Binder edits on a methylmalonyl-CoA mutase surface

The binder covered a patch of loops and neighbouring helices on methylmalonyl-CoA mutase from Actinomycetes, a surface that mixes exposed hydrophobic side chains with glycines and charged residues. The target sequence, possibly a single domain of the enzyme, was: MKRYKALIAKAGLDAHERGVHVVARGLRDSGFETVVLGLRTTPDRLVAAAVQEDVDVIGISSLAGGHMHFVKNVTAILREQDFDPVLVVGGVIPKEDLEALTQLGVDAVFGSGSLVQDMAETIRNLCDSKQTSDYVNEEITK

The starting design was an 87-residue minibinder: GYYEDKLIEIGQLLKEGKKDEARKALRNLIEEYARDNNLYGPEADESIDLIEDITMEMFESYGDDAYDYIYDYKENIVTFFSQIFNQ

All structures and binding effects here are computed estimates that only experiments could confirm.

In the starting model, the binder's third helix lay against target L13, L39, T42 and F70 and formed salt bridges with R40 and R45. Its fourth helix ran from target K72 and H69 to the L13–H16 loop. Each mutant was made from the best design so far, the incumbent, and compared with it.

The first mutant, D72→E in the fourth helix, was predicted to be strongly advantageous. Both acids hydrogen-bonded to target H69, but glutamate's extra methylene may have allowed a more comfortable spacing. Binder D65 also gained a hydrogen bond to that histidine, and D53 a salt bridge to target R40, while contacts around target L13 were rearranged. This mutant became the incumbent.

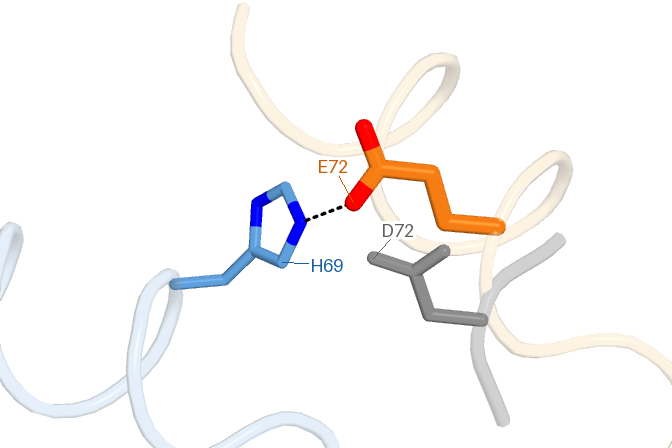
D72→E beside target H69, with the old side chain gray, the new one orange and the target blue. Throughout, dashed lines are the polar contacts of just the one model drawn; the discussion ignores those that don't recur across predictions.

With E57→D and N76→Q together, predicted affinity rose. In the third helix, the shorter acid kept the salt bridge to target R45 and gave up R40. In the fourth, Q76 only grazed target A64, whose backbone N76 had hydrogen-bonded. New hydrogen bonds from binder S61 to target D44 and binder D65 to target N73 may have outweighed those losses. Both edits were carried forward, their separate effects unknown.

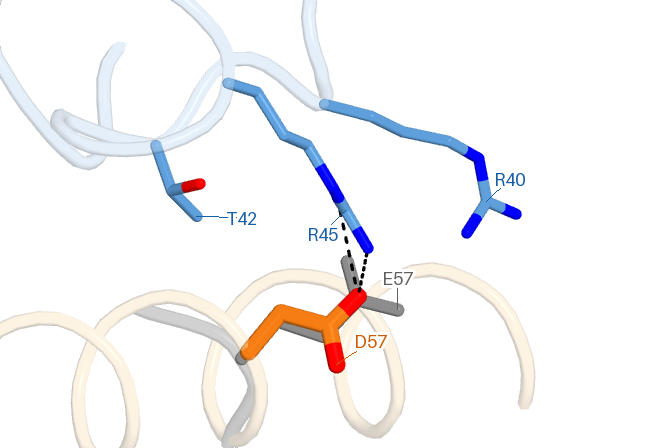
E57→D with target R40, T42 and R45.

The pair D53→E and Y73→A gave a poorer predicted binder. Position 53 kept its salt bridge to target R40, but the tyrosine's packing against target G65, G66 and H69 shrank to a faint touch on G66. Glycines leave backbone exposed for a flat ring to cover, so losing the ring was a plausible, though unisolated, cause. The incumbent stayed.

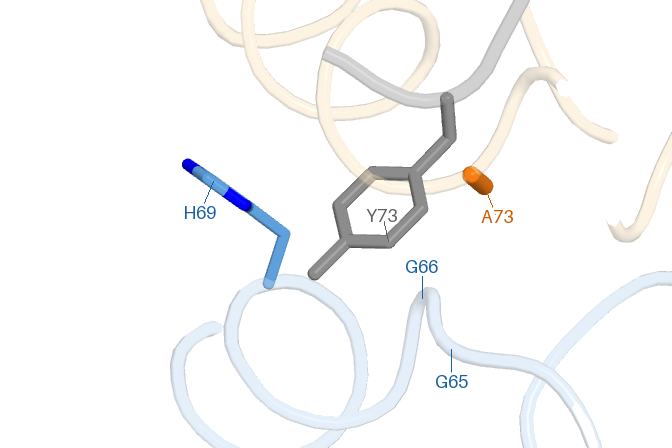
Y73→A with target G65, G66 and H69.

I54→V, in the third helix, was predicted to stabilize the complex. Valine rested on target L39 and R40 as isoleucine had, and binder L50 now reached L39 too. Removing one carbon may have let the helix settle closer while keeping a branched hydrophobic contact. V54 was retained.

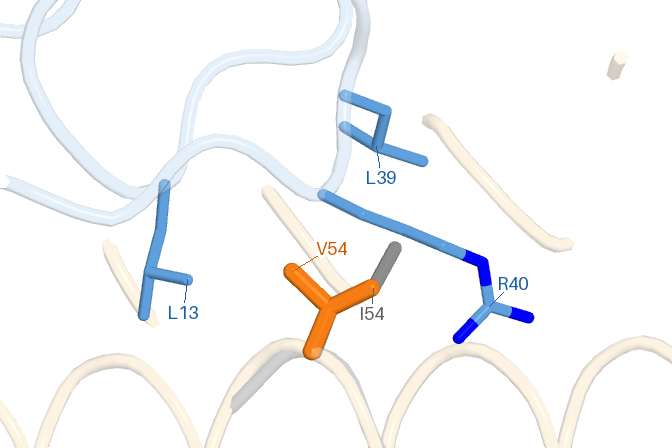
I54→V with target L13, L39 and R40.

Predicted affinity fell sharply with D57→W. The aspartate had paired with target R45, and the mutant could not be placed reliably on the target. A bulky, neutral indole cannot form that salt bridge and may also have crowded the site. The edit was dropped.

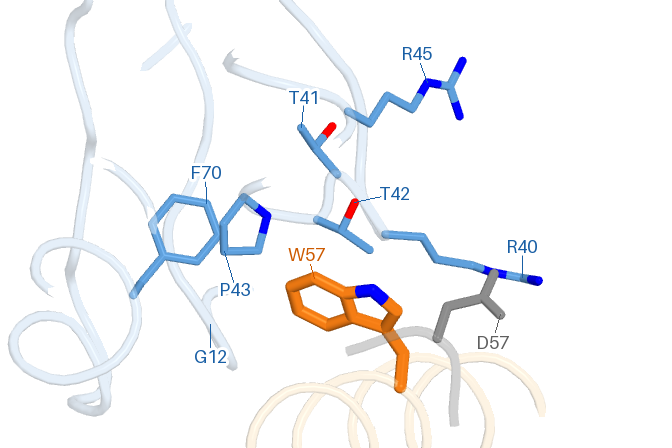
D57→W amid target G12, R40, T41, T42, P43, R45 and F70.

Y73→F was predicted to be tolerated, with essentially no change. Phenylalanine covered target G65, G66 and H69 just as tyrosine did, suggesting that the hydroxyl contributed little. The incumbent kept its tyrosine.

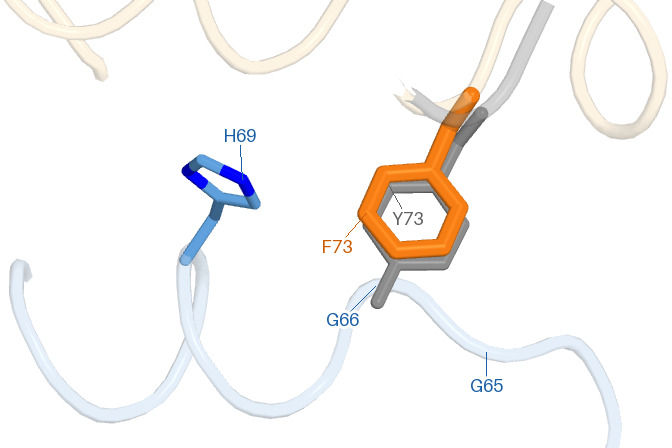
Y73→F against target G65, G66 and H69.

Combining M58→Q with E72→D was predicted to be severely damaging. Methionine had filled a largely nonpolar site formed by target G12, L13, T42 and F70. Glutamine hydrogen-bonded to the backbone of target T41 but lost F70. D72 touched target H69 without hydrogen-bonding to it, and binder S61 and D65 lost hydrogen bonds as well. Since the second edit reversed an earlier large gain, glutamine could not be blamed alone. Neither was kept.

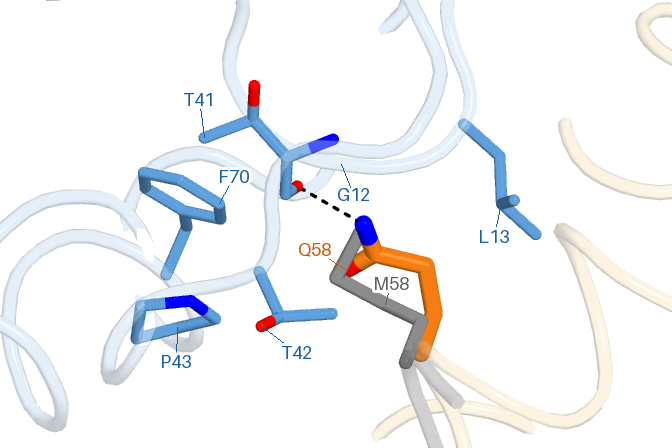
M58→Q with target G12, L13, T41, T42, P43 and F70.

Y62→A, in the third helix, was predicted to destabilize the complex greatly. The tyrosine had spanned target P43, H69, F70 and N73, and without it no dependable binding mode emerged. A methyl group presumably left too much of that broad surface uncovered, and Y62 stayed.

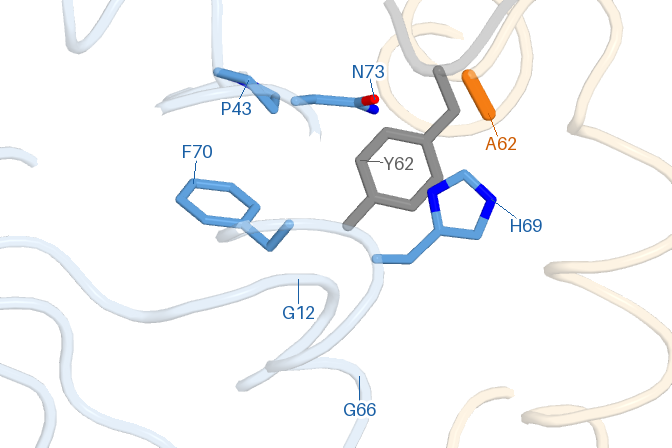
Y62→A with target G12, P43, G66, H69, F70 and N73.

The mutant carrying M58→A and E72→D was a much poorer predicted binder. Alanine reached only target L13, probably leaving a hollow, and D72 scarcely met target H69. The hydrogen bonds from binder S61 and D65 again disappeared. That shared loss could reflect the shorter acid, weaker packing at 58, or both. The incumbent was unchanged.

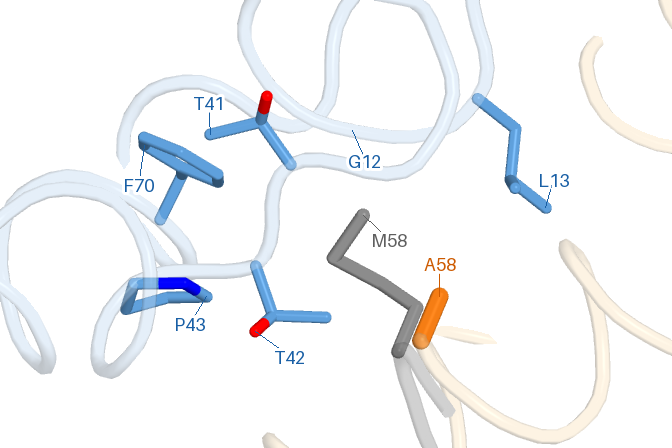
M58→A with target G12, L13, T41, T42, P43 and F70.

For Y69→S, in the fourth helix, predicted affinity dropped steeply. The binder's tyrosine had bridged target L13 and H69, and the serine mutant's placement was uncertain. Serine keeps a hydroxyl but has neither the reach nor the packing surface of the ring, which likely explains the loss. It was discarded.

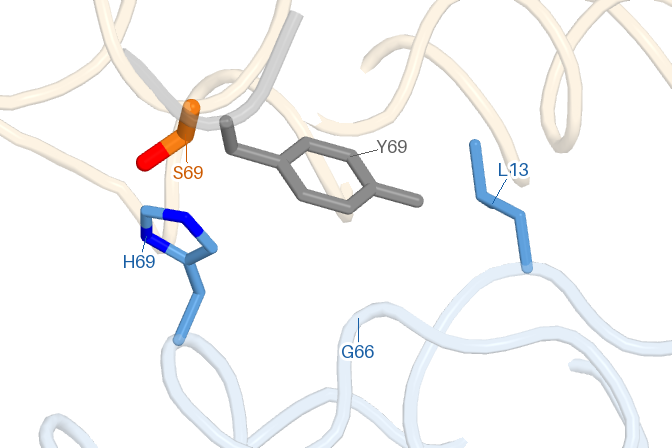
Y69→S laid onto the incumbent's pose, with target L13, G66 and H69.

Together, D57→S and S61→Y were predicted to be highly damaging. The first removed the charge facing target R45. The second put a large ring where serine had fitted against target T42 and hydrogen-bonded to D44. The model offered no trustworthy arrangement, so lost charge and crowding could not be told apart. Neither edit went forward.

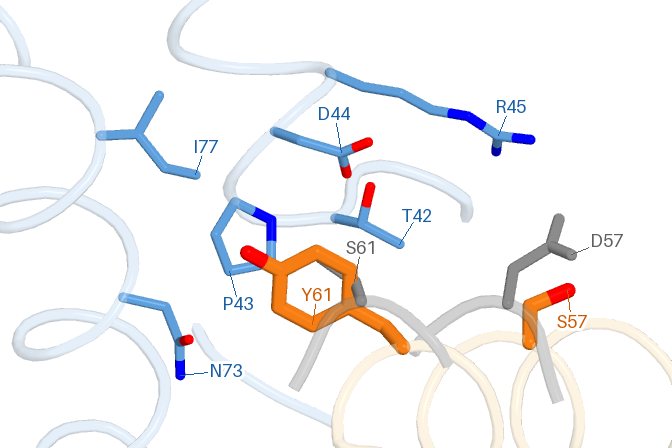
D57→S and S61→Y with target T42, P43, D44, R45, N73 and I77.

V54→G made a far poorer predicted binder. Valine had leaned on target L39 and R40, whereas the glycine mutant had no well-defined docking. Glycine offers no side chain and tends to loosen helices, so the benefit of trimming this position apparently ended once the hydrophobic contact was gone. Valine remained.

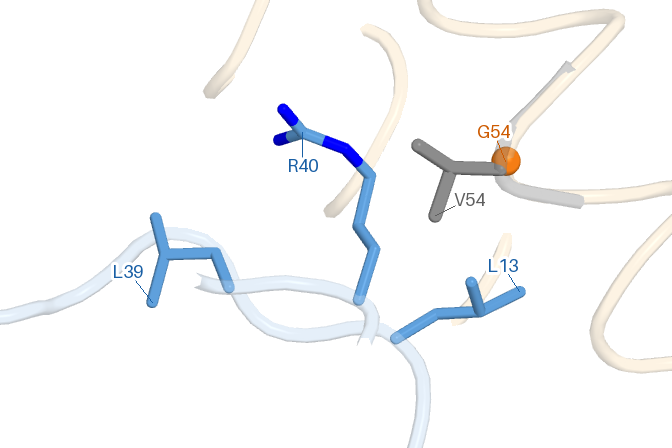
V54→G with target L13, L39 and R40.

The combination of D53→P and I77→L was predicted to destabilize the complex substantially. Direct contacts hardly explained this: position 53 only brushed target R40 before and after, and position 77 stayed on target L13. Proline may have distorted the third helix, and binder S61 and D65 did lose their hydrogen bonds to target D44 and H69, but leucine's part was unresolved. Both edits were set aside.

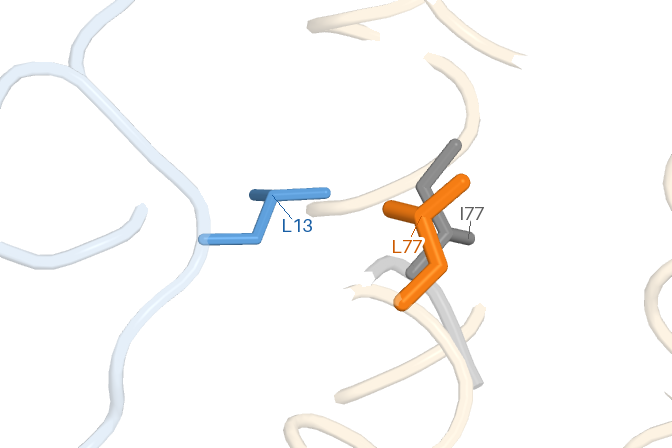
I77→L beside target L13.

L50→E, in the third helix, lowered predicted affinity by a wide margin. Leucine had packed against target L39. Glutamate made only marginal contact with target R40, with no salt bridge, and binder V54 lost L39 too. The charge seems to have broken up a small hydrophobic cluster, and L50 was kept.

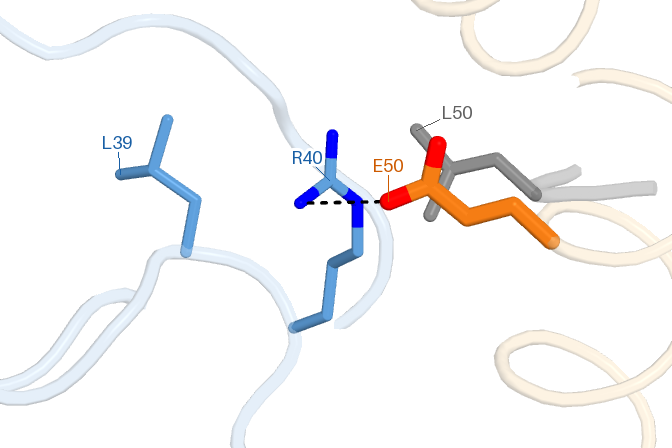
L50→E with target L39 and R40.

T55→W with M58→V was also predicted to be very damaging. Both original residues had touched target L13, and the mutant could not be positioned with confidence. Tryptophan may have been too large there, or valine too short to reach target F70. The incumbent stood.

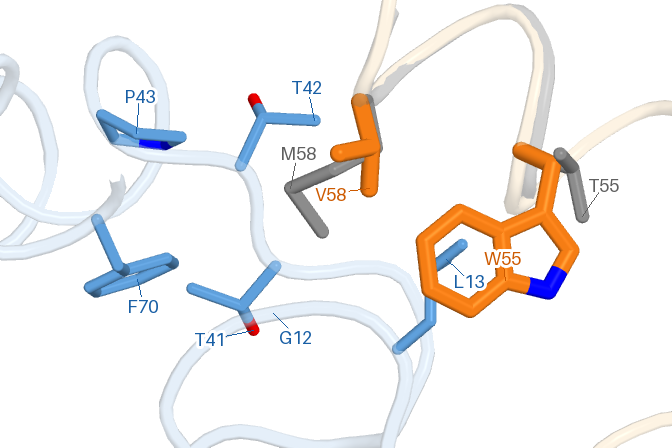
T55→W and M58→V laid onto the incumbent's pose, with target G12, L13, T41, T42, P43 and F70.

Pairing M58→L with Y73→H yielded a better predicted binder. Leucine held target G12, L13 and F70 while releasing T42, and histidine's smaller ring covered only target G66. Binder Y62 gained a hydrogen bond to the backbone of target F70, and Q76 packed on target A64, although binder Y69 left target L13. The compact side chains may have seated the helices better, but neither was tested alone. Both were adopted.

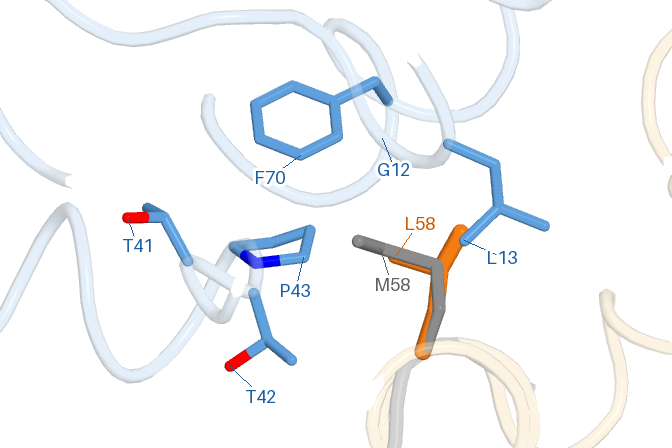
M58→L with target G12, L13, T41, T42, P43 and F70.

That mutant was the best overall, a far better predicted binder than the start, with a confidently modelled interface. It carried I54→V, E57→D, M58→L, D72→E, Y73→H and N76→Q. Its sequence was: GYYEDKLIEIGQLLKEGKKDEARKALRNLIEEYARDNNLYGPEADESIDLIEDVTMDLFESYGDDAYDYIYEHKEQIVTFFSQIFNQ

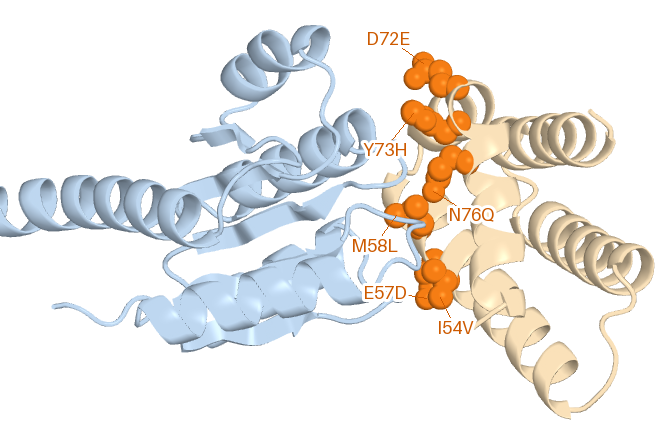
The final complex, with the target pale blue, the binder pale orange and side chains that differ from the start as orange spheres.

On this target, the predictions favored hydrophobic packing bordered by well-spaced polar contacts. The clearest single-edit support was for leucine at binder 50 and valine at 54 against target L39, tyrosines at 62 and 69 around target H69 and F70, and glutamate at 72 reaching H69. They also favored an acid at 57 facing target R45. Paired edits pointed, less certainly, to leucine or methionine at 58, serine at 61 and a ring at 73 over target G66. Binder D65, F80 and Q83 made contacts throughout the comparison of start and finish but were never varied. The changes to avoid were shrinking either tyrosine, shortening E72, placing a charge at 50 or bulk at 57, and putting glycine at 54 or, probably, proline at 53.